Side-Chain Requirements of a Minibinder for an Arenivirga flava Methyltransferase Domain

An arginine-rich surface built largely from loops poses a chemical problem: a binder must accommodate positive charge and exposed backbone, both of which already interact well with water. Such a site occurs on the methylated-DNA-[protein]-cysteine S-methyltransferase DNA binding domain-containing protein of Arenivirga flava, approached here with a helical minibinder of 91 residues. All structures and binding outcomes are computational estimates, and none has been measured.

Target sequence: MPARASARPAPSPDAGPFEEPQPDDAEDFAGRVHELVVEIPPGRTMTYGEIAAALGSRASRMVGQVMSHSGGTLPWWRVVRSGGHPPLGHEEAALPHYEAEGTPVVPAGTIAGYRVDVARARWTPEG

Starting binder: SNMSELNPTREELAEVVQEIFEEGLSRLGISRDDPKAFDLAYDWFEMNHEELVDEVASQFSGKPVEELTDEDRSAAIDILNVVERFLLLNQ

Predicted complex (target, then binder):
């Protein structure tokens, strides 16, 4: 069931919504990312890819760029990499937030030593 | 740092990274020489992470998917972090 009818590069026939290479208004995309991230409840998370998909984009990298520029003003620890790994380079700073919010974490064999248990922490704006 | 019981060598990790990158390119129908190859493969990786966990866990444990344990999957998630870093750092 297609939600939109337009041509686009690259994703498989069963991939779902269109990937947008850039929004016409980068400030509008950044604002939409901010609005979604502030809605993630304490103790819950979304991945960069999940945020992109919720905004009609397959460009997870663009979400990461927005978070990098404005992460200090948002609950940035609630946005995680695939597999539940904390934001790259902020693994120590994120952990106290997860502990304070009751975010489920599990041991990991990475330098960080832990990751978020995404199956338990995942949140979607649809409800 | 020591990885868990899997303890893959640097060469084994490099092979997994290459295999997953090539799988992404194949699924997308694009060439490694495409200037967007890494960006598109990263986006594919993000969208297919759960499937890739099962593939890698099955490959390294030697078990079919229906026999995978949480420990097998957790080790695969650690391995896939290496793949993700490769895709991000080469964009």
């Amino acid at each position: 069931m297609p939600a939109r009818a337009s041509a686009r590069p690259a994703p498989s026939p069963d991939a779902g919504p269109f990937e947008e290479p850039q929004p016409d208004d980068a400030e509008d995309f950044a604002g939409r990312v901010h609005e979604l991230v502030v809605e993630i409840p304490p103790g819950r998370t979304m991945t960069y890819g999940e945020i992109a998909a919720a905004l009609g984009s397959r460009a997870s990298r663009m979400v990461g760029q927005v978070m990098s520029h404005s992460g200090g003003t948002l609950p940035w620890w609630r946005v995680v990499r695939s597999g539940g790994h904390p934001p790259l380079g902020h693994e120590e700073a994120a952990l106290p937030h997860y502990e304070a919010e009751g975010t489920p974490v599990v041991p990991a064999g990475t330098i960080a030593g832990y990751r978020v248990d995404v199956a338990r922490a995942r949140w979607t704006p649809e409800g | 740092s020591n990885m868990s019981e899997l303890n893959p060598t640097r060469e084994e990790l490099a092979e997994v990274v290459q295999e997953i990158f090539e799988e992404g390119l194949s699924r997308l129908g694009i060439s490694r020489d495409d200037p967007k190859a890494f960006d598109l493969a990263y986006d594919w990786f993000e969208m297919n992470h759960e499937e890739l966990v099962d593939e890698v866990a099955s490959q390294f444990s030697g078990k079919p998917v229906e026999e995978l344990t949480d420990e097998d999957r957790s080790a695969a998630i650690d391995i896939l972090n290496v793949v993700e870093r490769f895709l991000l750092l080469n964009q």

The binder faces the target mainly with its second and third helices. Substitutions always refer to the binder, and each variant is made from, and compared with, the best design so far, called the working design.

1. Met47Phe replaces a helix 2 methionine that only grazes the target's Arg58. Predicted affinity rises sharply, and this variant becomes the working design. Phe47 packs against Arg58, while binder Arg85 gains contact with target Leu88, and binder Leu88 with target Arg61. A flat, rigid ring probably offers the arginine a better packing surface than a flexible thioether does.

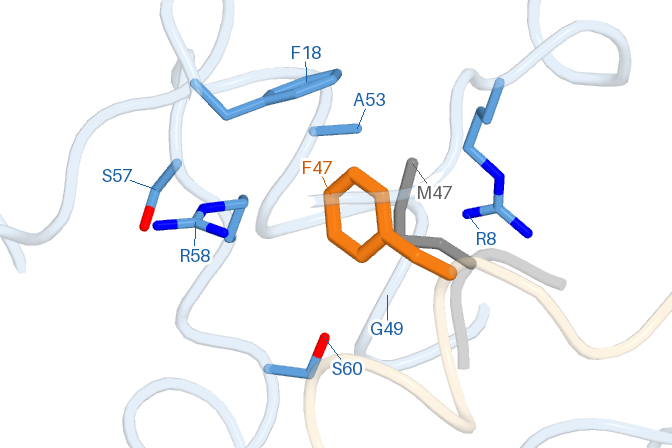
Met47Phe near target Arg58 and Ala53, with the old side chain gray, the new one orange and target residues blue. Here and below, any dashes link polar atoms that lie close in one sampled model; only those that persist from model to model count as bonds in the text.

2. Glu46Gln alters a helix 2 glutamate that touches the target's Ser60 and hydrogen-bonds to the backbone of Gly49 and to both backbone and side chain of Ser82. Its own backbone bonds to target Arg8. The predicted effect is strongly negative, and no reliable complex emerges. The amide preserves size but loses the charge and one acceptor oxygen, which these bonds likely need.

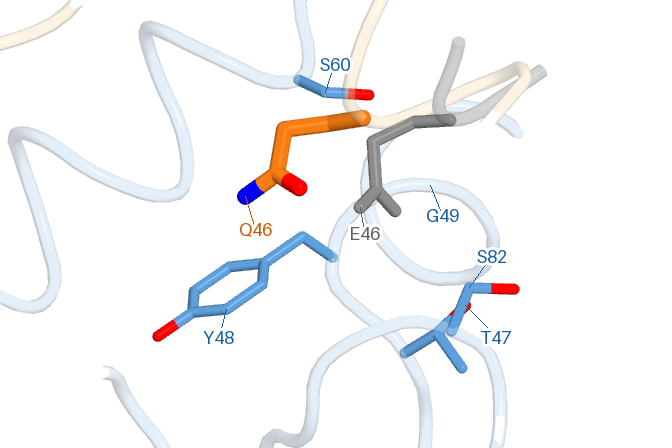
Glu46Gln beside target Gly49, Ser60 and Ser82.

3. Arg27Trp + Asp39Glu + Glu46Asn changes an arginine without lasting target contact, an aspartate salt-bridged to target Arg61, and the glutamate bonded to target Gly49 and Ser82. Predicted affinity falls steeply, leaving the binder's placement uncertain. The short, neutral Asn46 is a plausible cause, though the other substitutions may contribute.

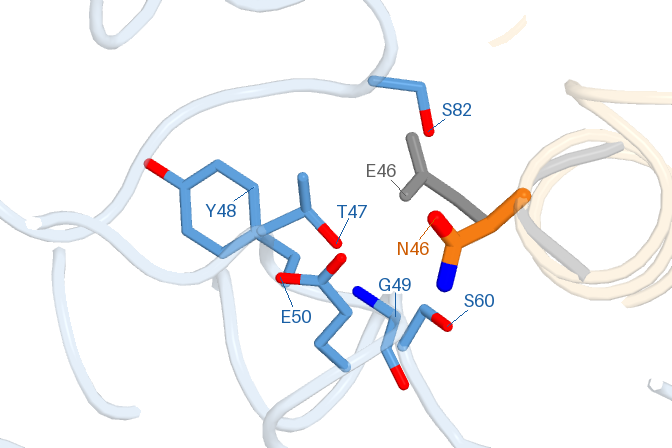
Glu46Asn, overlaid on the earlier pose, near target Gly49, Ser60 and Ser82.

4. Asp43Glu + Ser74Lys + Asp78Ser involves three hydrogen-bonding residues. On the target, Asp43 bonds to the backbone of Ser60 and Arg61, Ser74 to Arg115, and Asp78 to the backbone of Gly109. The result is a large fall in predicted affinity, with no dependable pose. Altered reach could break the backbone bonds, and lysine could repel Arg115, but these effects cannot be separated.

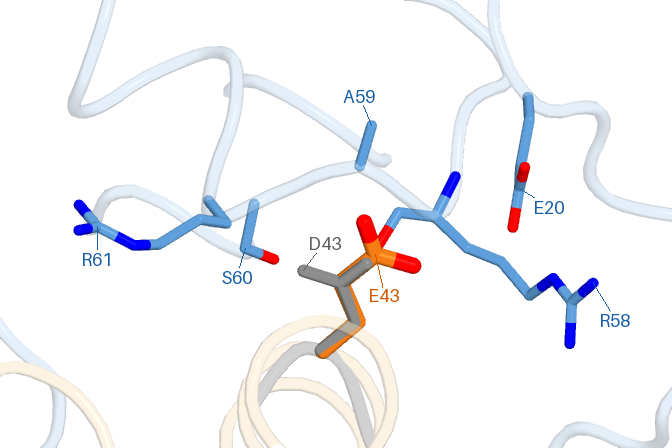
Asp43Glu, overlaid on the earlier pose, beside target Arg58, Ala59, Ser60 and Arg61.

5. Leu28Phe + Ser74Asp + Glu84Gln replaces a leucine with no consistent contact, the serine bonded to target Arg115, and a glutamate salt-bridged to target Arg81. The predicted effect is markedly negative, and the binding geometry is unresolved. Any attraction between Asp74 and Arg115 may be outweighed by neutralizing position 84 or enlarging position 28.

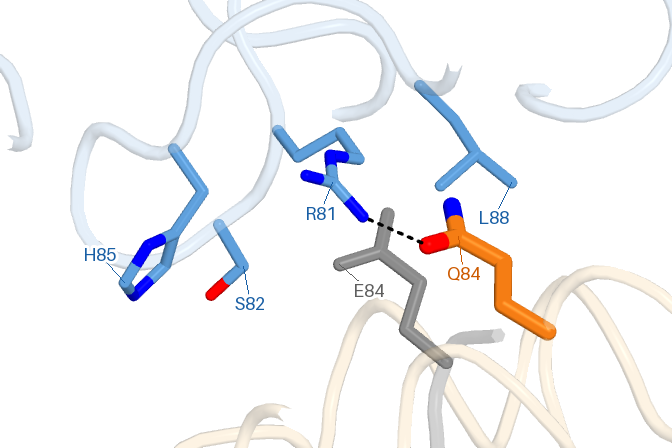
Glu84Gln near target Arg81, Ser82 and His85.

6. Tyr42Trp enlarges a helix 2 ring that rests on the target's Ser60 and Arg61. Predicted affinity drops substantially, and the variant has no credible docked structure. The bulkier indole may fit poorly in this particular sequence background, but the contacts do not establish why.

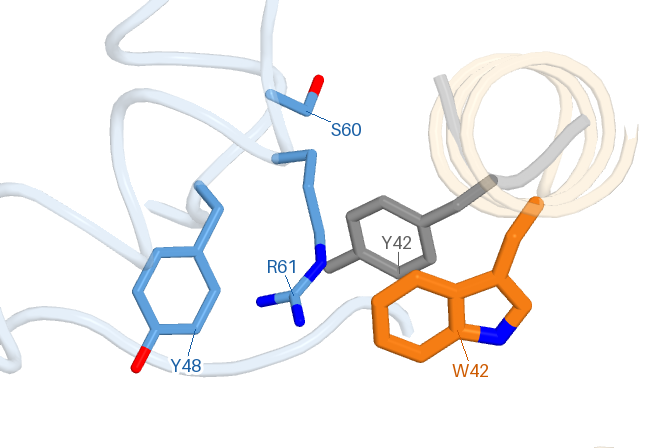
Tyr42Trp, overlaid on the earlier pose, with target Tyr48, Ser60 and Arg61.

7. Arg27Ser + Glu50Asp + Asp78Gln changes the noncontacting arginine, a glutamate paired with target Arg122, and the aspartate lying against target Ala108, Gly109 and Thr110. A large negative effect is predicted, without a trustworthy pose. Asp50 may be too short for the salt bridge, or Gln78 ill-suited to the loop; neither is tested alone.

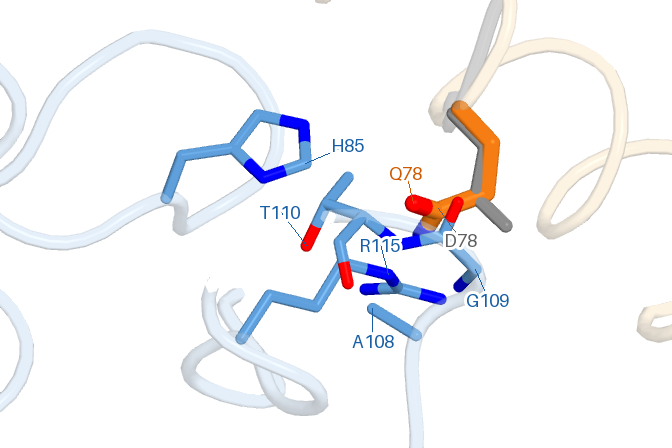
Asp78Gln, overlaid on the earlier pose, beside target Ala108, Gly109 and Thr110.

8. Glu46Ser shortens the side chain that links the target's Gly49 and Ser82. Predicted affinity falls a long way, and the complex is poorly defined. A small hydroxyl presumably cannot span these partners. Together with the glutamine result, this suggests that polarity is insufficient and that the carboxylate itself matters.

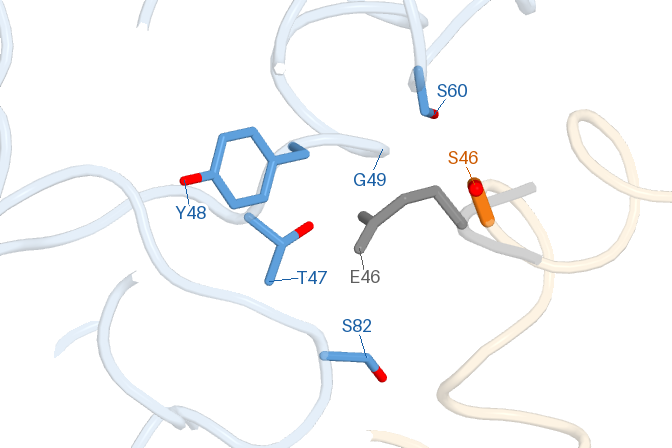
Glu46Ser near target Gly49, Ser60 and Ser82.

9. Glu46Gln + Phe47Met + Leu88Ile alters the same glutamate, the ring on target Arg58, and a leucine touching target Arg61 and Leu88. The predicted effect is heavily negative, with no secure placement. Gln46 is damaging alone and Met47 reverses the earlier gain, so little can be inferred about Ile88.

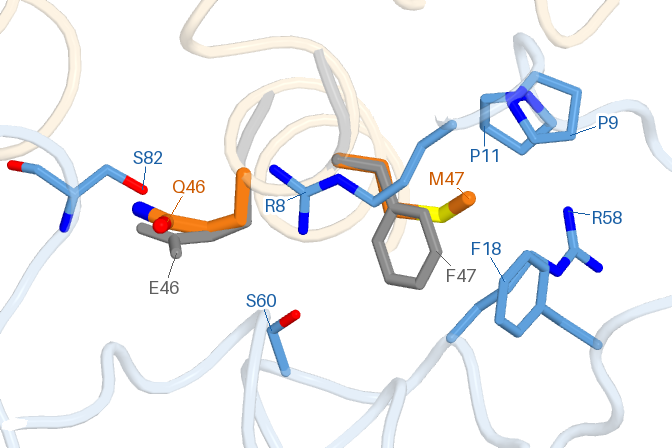
Glu46Gln and Phe47Met, overlaid on the earlier pose, near target Arg58, Ser60 and Ser82.

10. Thr9Ser + His49Tyr + Ile77Val replaces a loop threonine without steady contact, a histidine against target Ser82, and an isoleucine packed on target Gly83, His85 and Arg115. Predicted affinity declines sharply, and no convincing interface forms. Valine may leave a gap, or tyrosine may crowd Ser82, although the responsibility cannot be assigned.

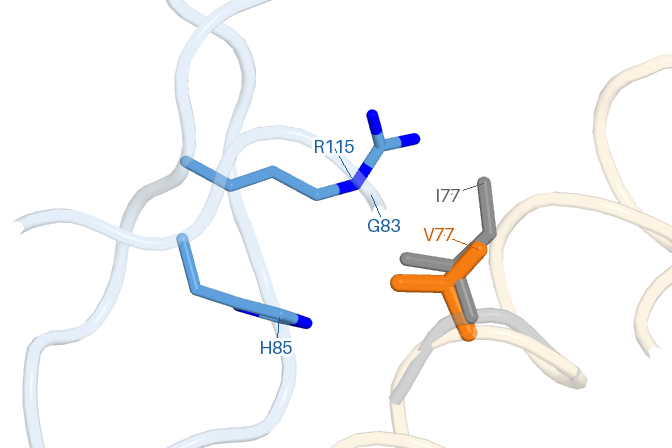
Ile77Val, overlaid on the earlier pose, with target Gly83, His85 and Arg115.

11. Tyr42Phe removes the hydroxyl from the ring lying on target Ser60 and Arg61. The fall in predicted affinity is large, and the pose is uncertain. The tyrosine makes no identified hydrogen bond to the target, so the contacts leave this unexplained. Aromatic character alone appears insufficient here.

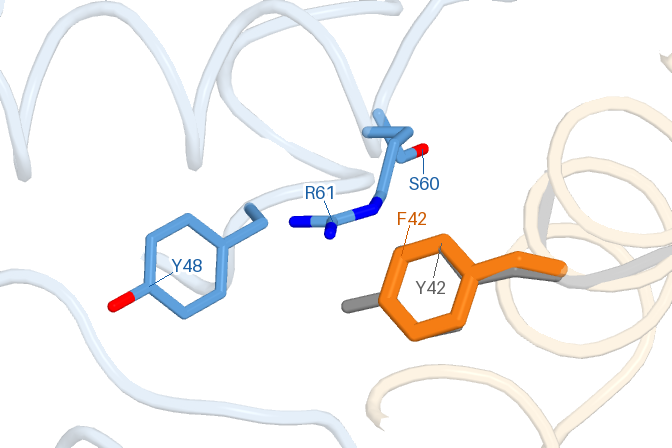
Tyr42Phe, overlaid on the earlier pose, beside target Tyr48, Ser60 and Arg61.

12. Asp78Leu puts a hydrocarbon of similar shape in place of the helix 3 aspartate bonded to the backbone of target Gly109. The predicted effect is strongly negative, with no reliable arrangement of the chains. Leucine cannot accept a hydrogen bond, so this loop probably needs a well-placed polar partner more than nonpolar cover.

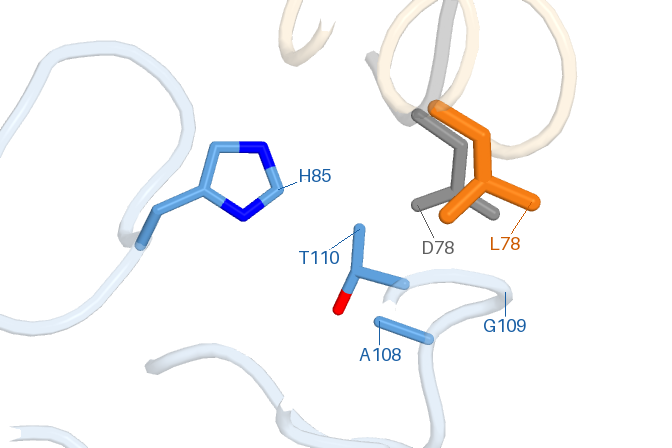
Asp78Leu, overlaid on the earlier pose, near target Ala108, Gly109 and Thr110.

13. Asp43Pro + Phe47Leu + Leu89Ser changes the aspartate bonded to target Ser60 and Arg61, the ring on target Arg58, and a leucine touching target Leu88. Predicted affinity falls severely, and docking is inconclusive. Proline removes the carboxylate and may distort helix 2, while the other substitutions reduce packing surface; any could contribute.

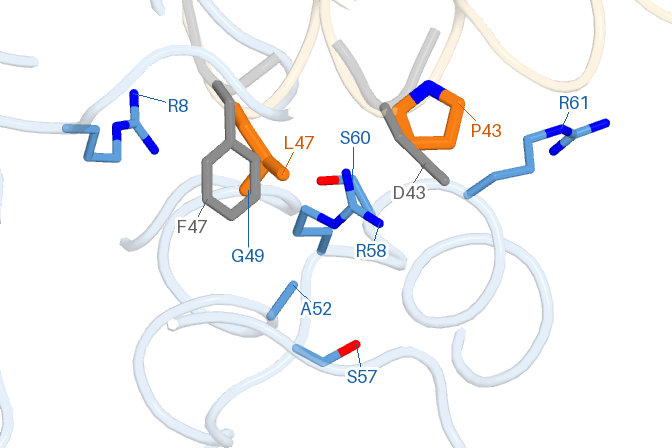
Phe47Leu and Asp43Pro, overlaid on the earlier pose, near target Arg58, Ser60 and Arg61.

14. Glu46Ser + Glu50Ala + Glu84Lys replaces glutamates that engage target Ser82, Arg122 and Arg81, respectively. The predicted effect is again large and negative, with no dependable complex. Ser46 could account for this alone, though losing both salt bridges and placing lysine beside an arginine probably also hurts.

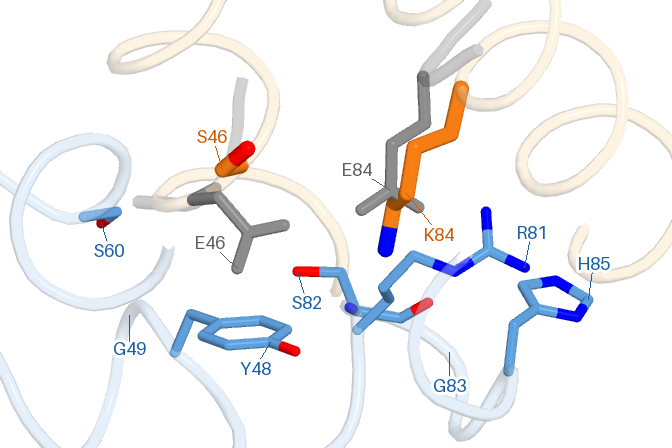
Glu46Ser and Glu84Lys, overlaid on the earlier pose, with target Ser60, Arg81 and Ser82.

15. Phe47Asp exchanges the ring packed on target Arg58 for a negative charge. Predicted affinity falls steeply, and the binder finds no well-supported position. A nearby arginine does not guarantee a useful salt bridge: this position seems to need broad nonpolar contact, which a short carboxylate cannot supply.

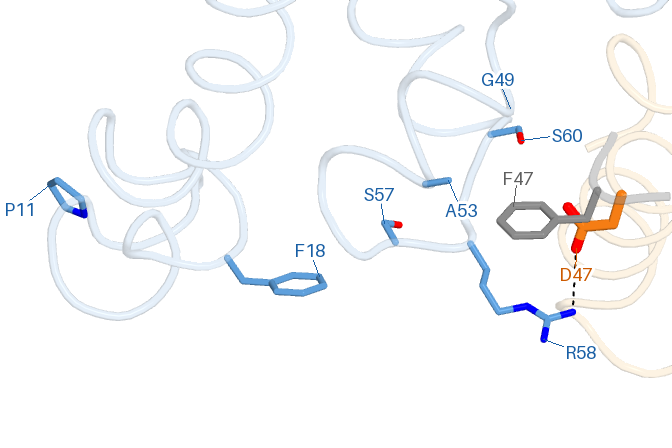
Phe47Asp beside target Ala53, Ser57 and Arg58.

16. Arg27Lys + Tyr42Trp + Asn81Tyr changes the noncontacting arginine, the ring on target Ser60 and Arg61, and a helix 3 asparagine that bonds to target Arg81 and touches His85 and Thr110. Predicted affinity rises, and this variant becomes the working design. Trp42 keeps the old contacts and adds target Tyr48. Tyr81 packs on His85 and Thr110 without the hydrogen bond, and Lys27 still has no steady contact. Binder Lys36 gains a salt bridge to target Glu20, while binder Ile77, Asp78 and Arg85 lose interactions with target His85, Ala108 and Leu88, respectively. Since Trp42 alone is unfavorable, the gain depends on one or both accompanying substitutions, perhaps through a small shift that accommodates both rings.

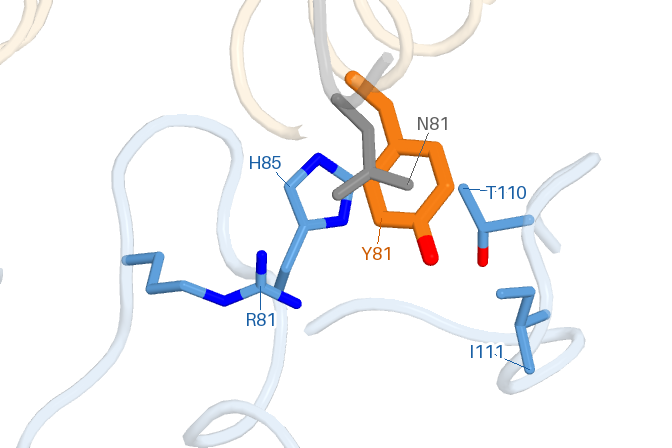
Asn81Tyr near target Arg81, His85 and Thr110.

17. Pro8Val + Glu46Gln + Leu88Ile replaces a loop proline without stable contact, the glutamate bonded to target Ser82, and a leucine that now only brushes target Arg81 and Leu88. The predicted effect is sharply negative, and the pose is unreliable. The likeliest explanation is a continuing need for the carboxylate at 46, although it is not isolated here.

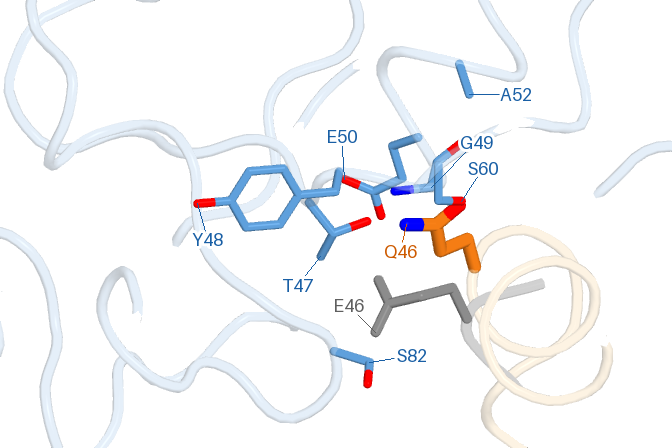
Glu46Gln, overlaid on the earlier pose, beside target Gly49, Ser60 and Ser82.

18. Glu23Leu alters a helix 1 glutamate that has no persistent contact with the target. Predicted affinity falls greatly, with no credible bound structure. Interface contacts do not explain this; an effect on the binder's fold or overall charge is possible.

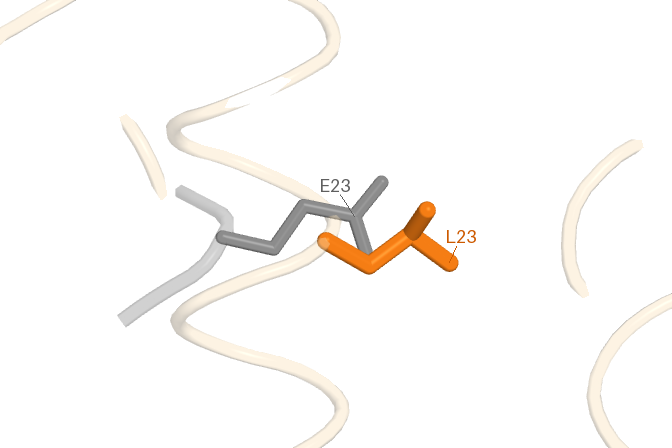
Glu23Leu, with no target residue close enough to be drawn.

19. Glu46Gln + Glu51Tyr + Asp78Tyr replaces the acid bonded to target Ser82, one that skims target Arg8, and one bonded to target Gly109. A large loss of affinity is predicted, and the interface is undetermined. Positions 46 and 78 both lose carboxylates that bond to target backbone, and either loss could be enough.

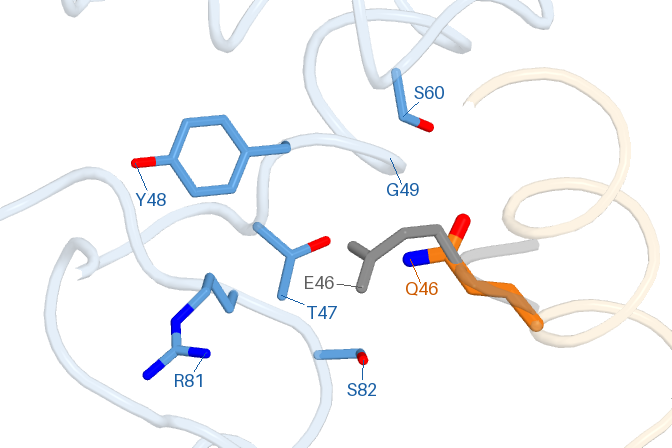
Glu46Gln, overlaid on the earlier pose, near target Ser60, Arg81 and Ser82.

The best design overall is variant 16, which carries Arg27Lys + Tyr42Trp + Met47Phe + Asn81Tyr. Its interface is confidently modelled, and its predicted affinity is far above that of the starting binder.

Final binder: SNMSELNPTREELAEVVQEIFEEGLSKLGISRDDPKAFDLAWDWFEFNHEELVDEVASQFSGKPVEELTDEDRSAAIDILYVVERFLLLNQ

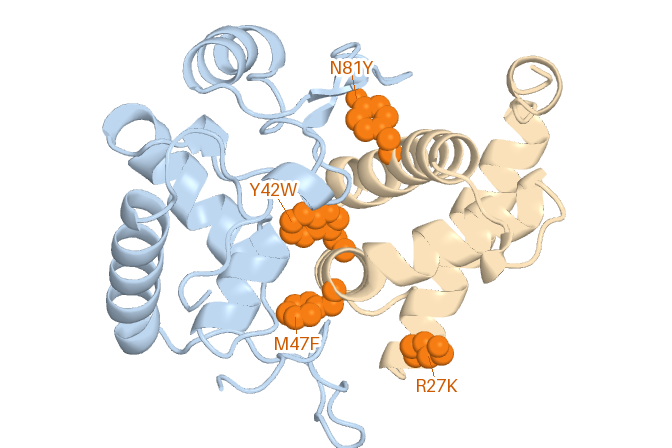
The whole final complex, with the target pale blue, the binder pale orange and side chains that differ from the start as orange spheres.

The predictions favor a binder that presents precisely placed carboxylates to this target's backbone. The strongest evidence is for Glu46, bonded to target Ser82, followed by Asp78, bonded to target Gly109. Asp43 plays a similar role at target Ser60 and Arg61. Binder Asp39, Glu50 and Glu84 pair with target Arg61, Arg122 and Arg81, respectively, and Ser74 bonds to target Arg115. These five positions are changed only in combinations, so their individual importance is less certain.

Around these polar contacts, the models favor broad packing surfaces. Phe47, against target Arg58 and Ala53, is the one gain traced to a single substitution. Trp42, on target Tyr48, Ser60 and Arg61, and Tyr81, on target His85 and Thr110, are supported only together and alongside Lys27. Binder His49 and Ile77 cover the target's Gly83 region, while Leu28 and Leu40 meet target Phe18.

The predictions argue against neutralizing or shortening Glu46, placing leucine at 78 or aspartate at 47, and exchanging Tyr42 for phenylalanine or tryptophan on its own. They also favor retaining Glu23, even though it makes no steady contact with the target.